# A minibinder against a bacterial succinyl-transferase hexapeptide repeat

Let's begin with the surface the binder covers. Our target is a bacterial protein annotated as a hexapeptide repeat of succinyl-transferase. Near its N-terminus, a helical stretch displays hydrophobic side chains among histidines and an arginine. Beside it, strands and loops offer aromatic rings and more positive charge.

Here is the target: MKPRFVSQKVFMWILHFRHSLLYAYNWYLRSFYGMKLDPSVRISLKARMDKTNPSGLEIGAETMVTFDSIILSHDYATERHAGAYQQMTKIGKRCFIGCGSIIMPGITIGDECIIAAGSVVTKNIPAGSIVAGNPASVIRSGIHTKPYGRLINNPVSTPEPTNSTLPNTALNETLS

And here is the starting binder, a helical protein of 75 residues: GDDDDDLERLAEYVHEIKALYDLQGSPDNPALRAFFDAQQDNDDPKDFFNALDDLFDDEGEAAYQAFLDFYLGSL

Every structure and every effect on binding that we discuss is computed, with nothing measured at the bench. Each design is made from the best one so far, which I call the parent, and is judged against it.

## The first helix and the binder's C-terminal region

Our first design makes two changes in the binder's first helix, Tyr13 to Phe and Leu23 to Pro. Its predicted affinity is compromised. In the parent, Tyr13 lies against target Met12, Leu15, His16 and His19 and hydrogen bonds to His16, while Leu23 touches target Thr66, Phe96 and Cys99. The variant cannot be placed reliably. Phenylalanine lacks the hydroxyl and proline disturbs helices, so either could contribute. We keep neither.

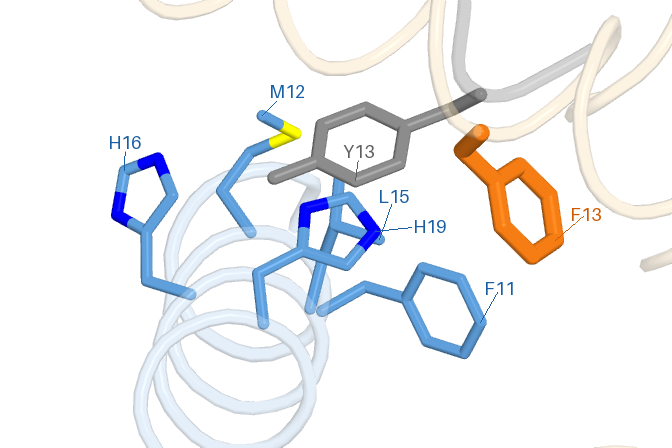
Binder Tyr13 to Phe, with the old side chain in gray, the new one in orange, and target residues including Met12, His16 and His19 in blue. These views use one predicted model apiece and draw its polar contacts as dashes; the text counts only contacts that most of the models share.

Next comes Ser74 to Met, at the end of the binder's fourth helix. The model suggests that this leaves affinity lower than before. Ser74 hydrogen bonds to target Arg18 through both side chain and backbone, and rests against target Phe67. With methionine, no convincing complex emerges. A longer side chain without a hydroxyl probably fits this polar spot poorly, and serine stays.

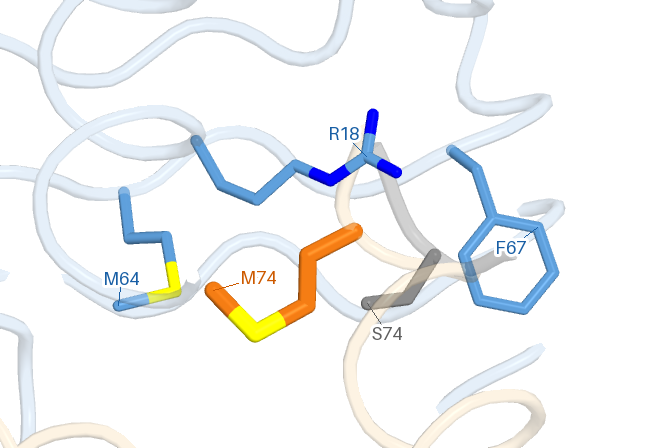
Binder Ser74 to Met, beside target Arg18, Met64 and Phe67.

Now we pair Ser74 to Met with Asp57 to Tyr in the third helix. Compared with the parent, this is predicted to reduce affinity. Binder Asp57 only grazes target Lys2, and the variant's placement is too uncertain to show what tyrosine does. The methionine alone could account for the loss. Both changes are dropped.

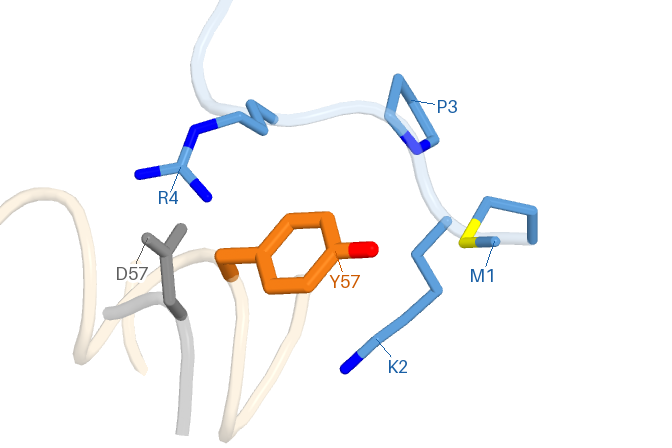
Binder Asp57 to Tyr, near target Met1, Lys2, Pro3 and Arg4.

For Asp22 to Ser, late in the first helix, the computed binding call is no change. The aspartate touches target Asn168, whereas serine finds no lasting partner. That contact seems to be worth little, and the parent stands.

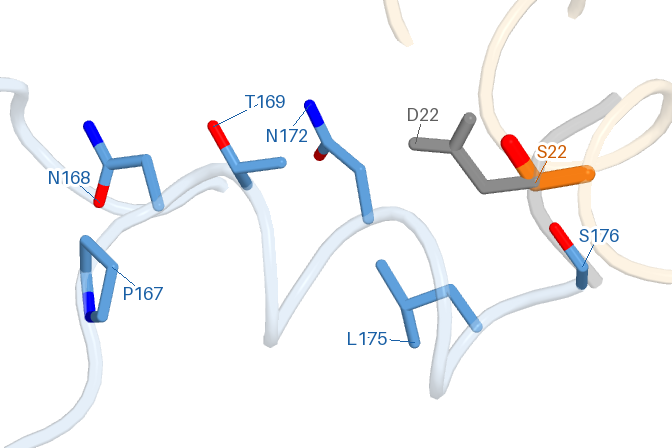
Binder Asp22 to Ser, with target Pro167, Asn168 and Thr169.

## On and around the target's helical stretch

Take Glu61 to Lys with Leu68 to Arg, both in the fourth helix. Modelled affinity is compromised. Binder Glu61 has no regular partner, but Leu68 sits against target Ile14. The variant has no dependable bound arrangement. Putting a charge against isoleucine is a plausible cost, as is adding positive charge near a basic surface, but we cannot separate the changes. Neither is retained.

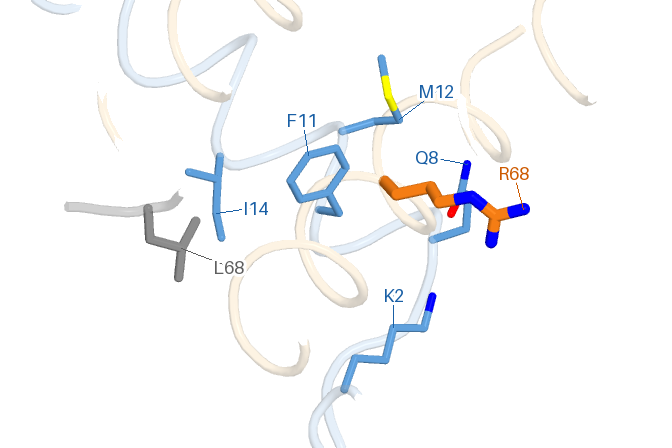
Binder Leu68 to Arg, overlaid on the parent's pose near target Phe11, Met12 and Ile14.

What about Tyr13 to Pro together with Asp43 to Met, in a binder loop? The model suggests weaker binding, and it cannot settle on a complex. Asp43 has no steady contact to lose, so suspicion falls on proline, which removes the ring lying against target His16 and may distort the first helix. That remains an inference, and we return to the parent.

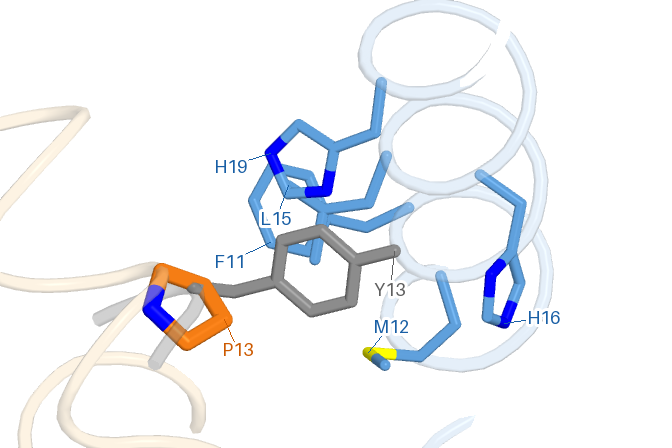
Binder Tyr13 to Pro, facing target Met12, Leu15, His16 and His19.

Leu68 to Met, compared with the parent, is predicted to preserve affinity. Methionine keeps the contact with target Ile14 and also reaches target Phe11. Another flexible hydrophobic side chain apparently serves here, although the extra reach brings no clear benefit. Leucine stays.

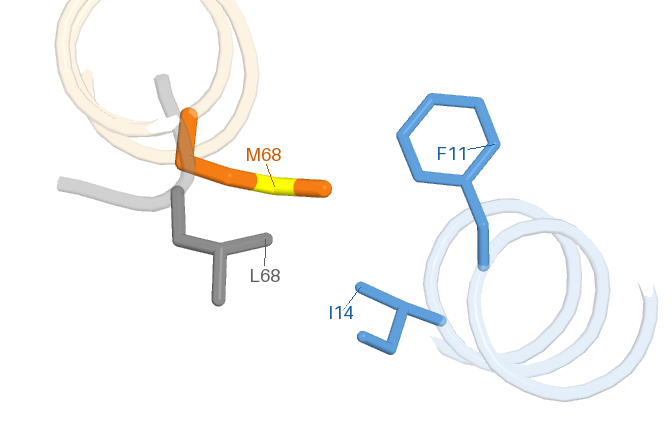
Binder Leu68 to Met, beside target Phe11 and Ile14.

For Tyr64 to Met with Ser74 to Met, both in the fourth helix, the predicted call is a loss. Binder Tyr64 normally covers target Val6 and Phe11, and the variant's contacts are unresolved. Losing the broad ring may matter, but Ser74 to Met is already unfavorable alone, so we learn little about position 64. We discard the pair.

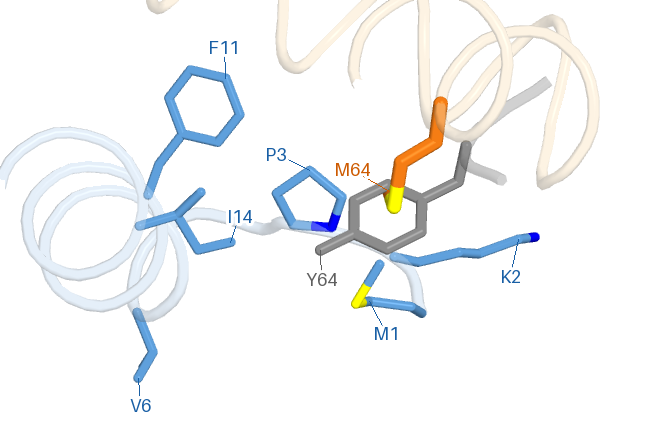
Binder Tyr64 to Met, near target Val6, Phe11 and Ile14.

With Tyr13 to Glu, expected affinity is compromised. The parent's ring spans the target surface from Met12 to His19, while the glutamate variant finds no clear seat. A charged carboxylate is probably a poor substitute against target Met12 and Leu15, even though it can accept hydrogen bonds. Tyrosine remains.

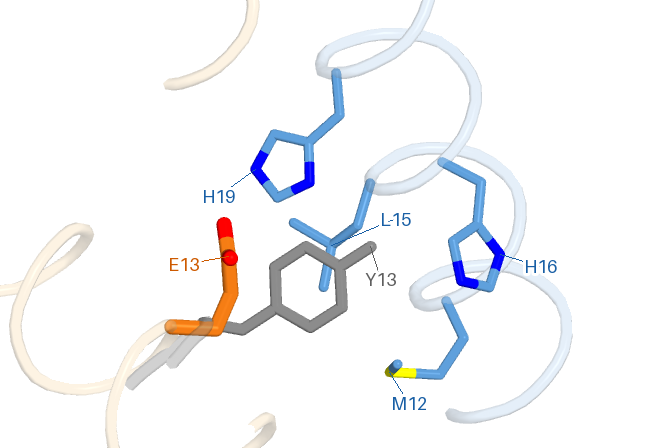
Binder Tyr13 to Glu, with target Met12, Leu15, His16 and His19.

Moving to the second helix, we try Gln40 to Glu. The model suggests that affinity stays where it was. Neither side chain makes sustained contact with the target, which probably explains why the added charge is tolerated. We keep the parent.

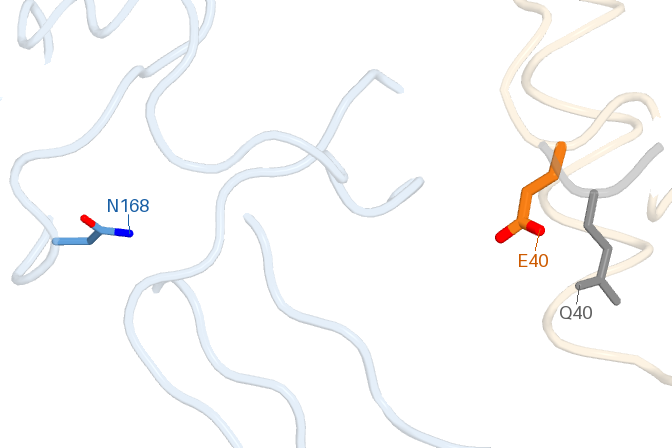
Binder Gln40 to Glu, shown with target Asn168.

Leu68 to Pro is predicted to reduce affinity relative to the parent. Leucine meets target Ile14, but with proline the binder has no trustworthy placement. Since methionine is tolerated, this position seems to need a hydrophobic residue that also supports a helix. Proline lacks the backbone amide hydrogen for that job, and we leave it behind.

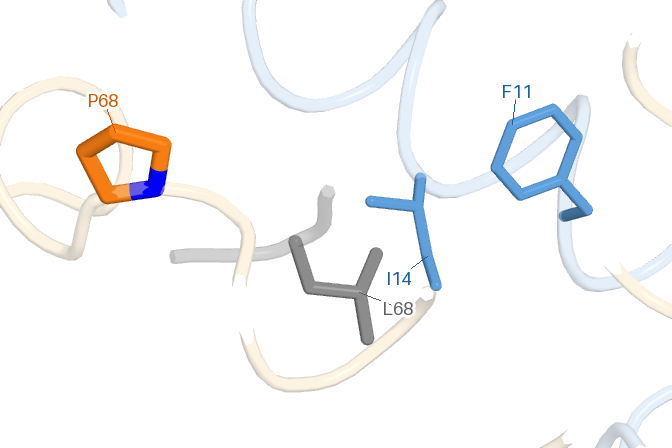
Binder Leu68 to Pro, superimposed on the parent's pose beside target Phe11 and Ile14.

The computed call for Tyr71 to Lys, further along the fourth helix, is a loss. Tyr71 leans on target Leu15 and Arg18, and its backbone hydrogen bonds to that arginine. Where lysine would sit is uncertain, but it plausibly gives up aromatic packing and brings like charges together. The parent carries on.

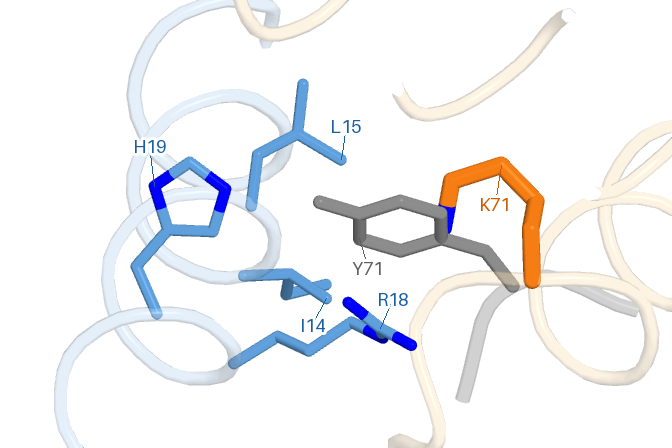
Binder Tyr71 to Lys, laid over the parent's pose near target Leu15, Arg18 and His19.

Now consider Tyr13 to Phe by itself. Predicted affinity is compromised, and the complex is poorly defined. The ring survives this change, so the missing hydroxyl, with its ability to hydrogen bond to target His16, is the likely cause. Together with the glutamate result, this suggests that the site wants both a ring and a polar tip. We keep tyrosine.

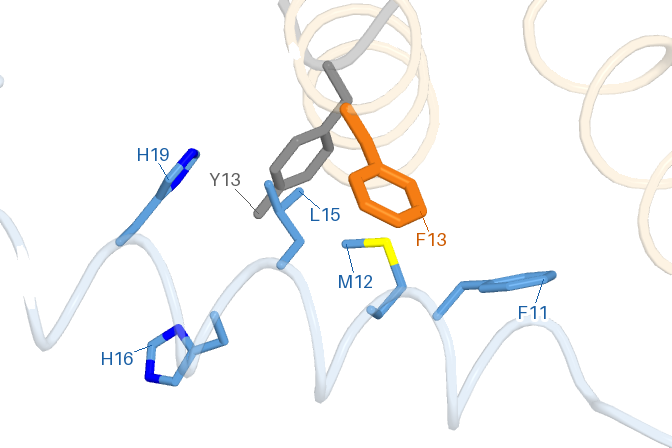
Binder Tyr13 to Phe, among target Phe11, Met12, Leu15, His16 and His19.

## A binder loop and the target's strand region

The next change is Asp43 to Arg, in the loop before the binder's third helix. The model suggests lower affinity than before. The aspartate has no persistent target partner and the variant gives no reliable structure of the complex, so the contacts do not explain this result. Aspartate stays.

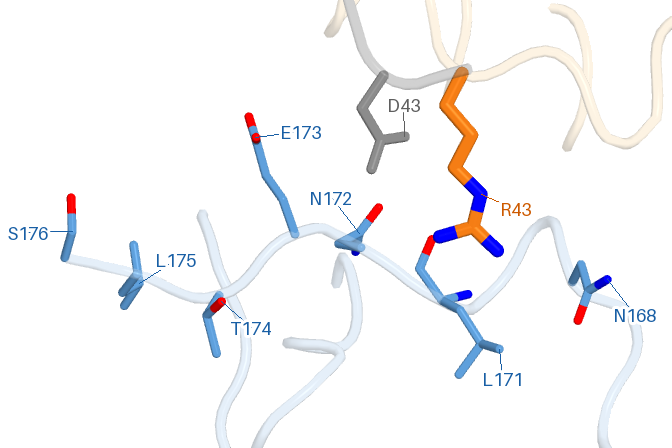
Binder Asp43 to Arg, with target Asn168, Leu171, Asn172 and Glu173.

Glu16 to Thr in the first helix, combined with Phe67 to Ile in the fourth, is predicted to reduce affinity. Binder Glu16 forms a salt bridge with target Arg18 and a hydrogen bond with target His19, while binder Phe67 meets target Phe11. The variant's position is uncertain. Losing the charge, the ring or both could be responsible, and neither change goes forward.

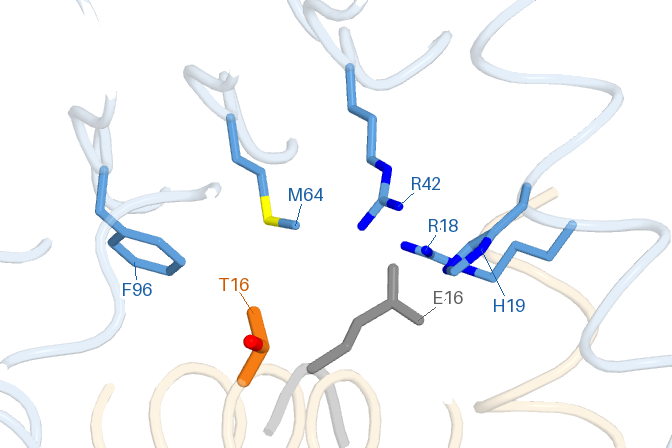
Binder Glu16 to Thr, with the two designs superimposed near target Arg18, His19 and Arg42.

For Leu23 to Asn, near the end of the first helix, the predicted call is a large gain. Leucine touches target Thr66, Phe96 and Cys99. Asparagine stays against Phe96 and hydrogen bonds to the backbone of target Gly149, which a hydrocarbon side chain cannot do.

The whole binder also shifts. Its Glu12 now touches and hydrogen bonds to target Tyr148, and its His15 meets target Pro147. In exchange, binder Tyr13 loses contact with target Met12, binder Glu16 loses its hydrogen bond to target His19, and binder Ser74 loses its backbone bond to target Arg18. The amide may help seat the first helix against the target segment around Tyr148. This design becomes the parent.

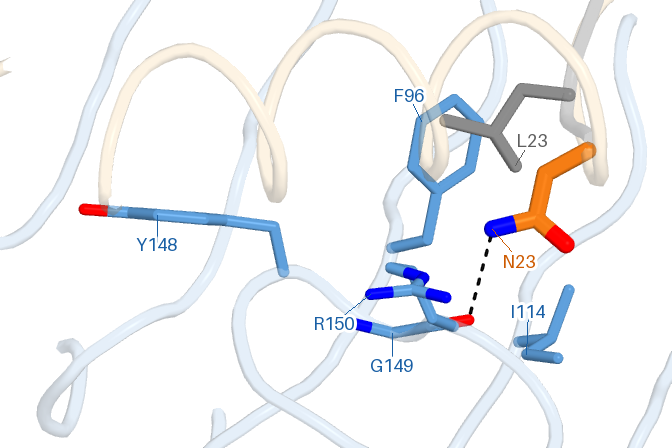
Binder Leu23 to Asn, with the two designs superimposed near target Phe96, Tyr148 and Gly149.

## The patch around target Phe11

With Asn23 in place, we change binder Phe67 to Gln. Modelled affinity is severely compromised. The parent's ring lies against target Phe11, and with glutamine no credible bound arrangement appears. A polar amide probably cannot replace that aromatic packing. The earlier design containing isoleucine fits this reading, though it carries a second change. Phenylalanine stays.

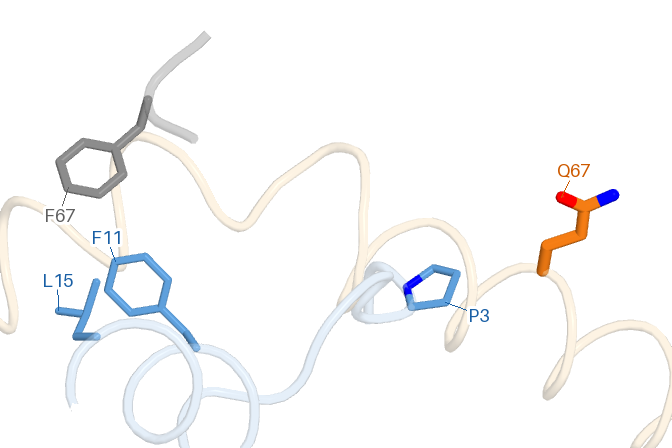
Binder Phe67 to Gln, overlaid on the parent's pose beside target Pro3, Phe11 and Leu15.

Now we combine Asp53 to Leu in the third helix with Glu61 to Ala in the fourth. The model suggests that this leaves affinity higher than before. Asp53 forms a salt bridge with target Arg4 and touches target Gln8. Leucine gives up the charge pairing but lies against both residues and reaches target Phe11. Meanwhile, Ala61 settles against target Phe5, which the glutamate only brushes.

Nearby, binder Phe49 gains contact with target Gln8, and binder Phe56 with target Phe5 and Val6. Binder His15 loses a hydrogen bond to target Arg150, and binder Ala19 and Leu20 leave target Phe96. A more continuous hydrophobic face may outweigh those losses, although we cannot credit either change alone. Both are carried forward.

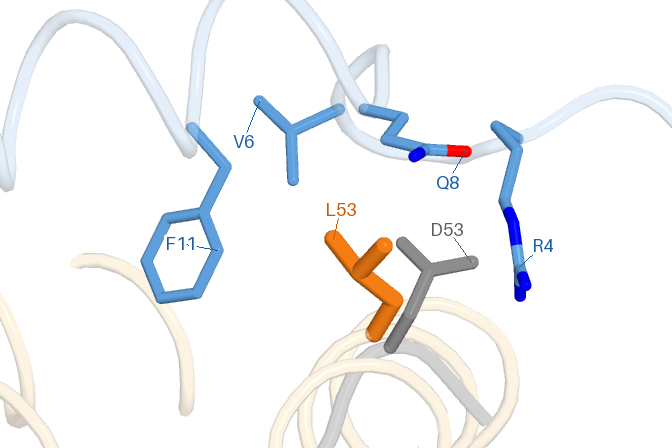
Binder Asp53 to Leu, with target Arg4, Val6, Gln8 and Phe11.

## The whole interface

Our best design therefore carries Leu23 to Asn, Asp53 to Leu and Glu61 to Ala. Its predicted binding is far better than that of the starting design, and its interface is modelled with confidence.

Here is its sequence: GDDDDDLERLAEYVHEIKALYDNQGSPDNPALRAFFDAQQDNDDPKDFFNALLDLFDDEGAAAYQAFLDFYLGSL

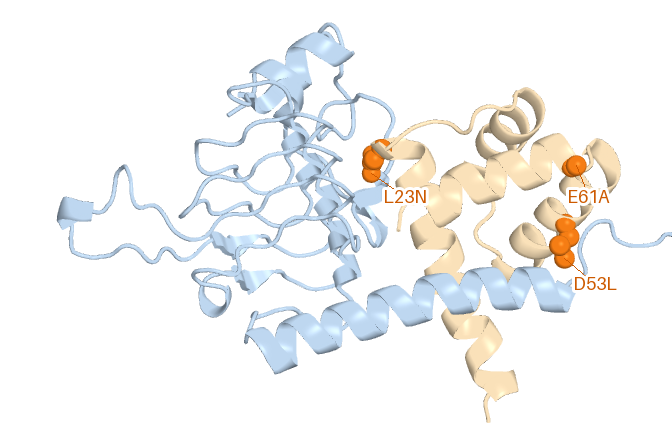
The final complex, with the target in pale blue, the binder in pale orange and the side chains that differ from the start as orange spheres.

So what does this target want? Around its Phe5, Phe11, Ile14 and Leu15, the predictions favor a broad hydrophobic face. On the binder, that means phenylalanine at 67, leucine or methionine at 68, and Leu53 with Ala61, alongside Phe49, Phe56 and Tyr64.

Where the target turns polar, they favor specific partners: binder Tyr13 for target His16, binder Tyr71 and Ser74 for target Arg18, and binder Asn23 for the backbone of target Gly149. Binder Glu12 and Glu16 pair with target arginines in the final model, although their separate contributions are untested.

The predictions argue against proline in the contacting helices, against polar or charged replacements for hydrophobic contacts, and against removing the hydroxyls at binder positions 13 and 74. Every design that adds lysine or arginine also fares worse, so the favored binder meets this basic surface with hydrophobic packing, well-placed hydrogen bonds and acidic side chains around them.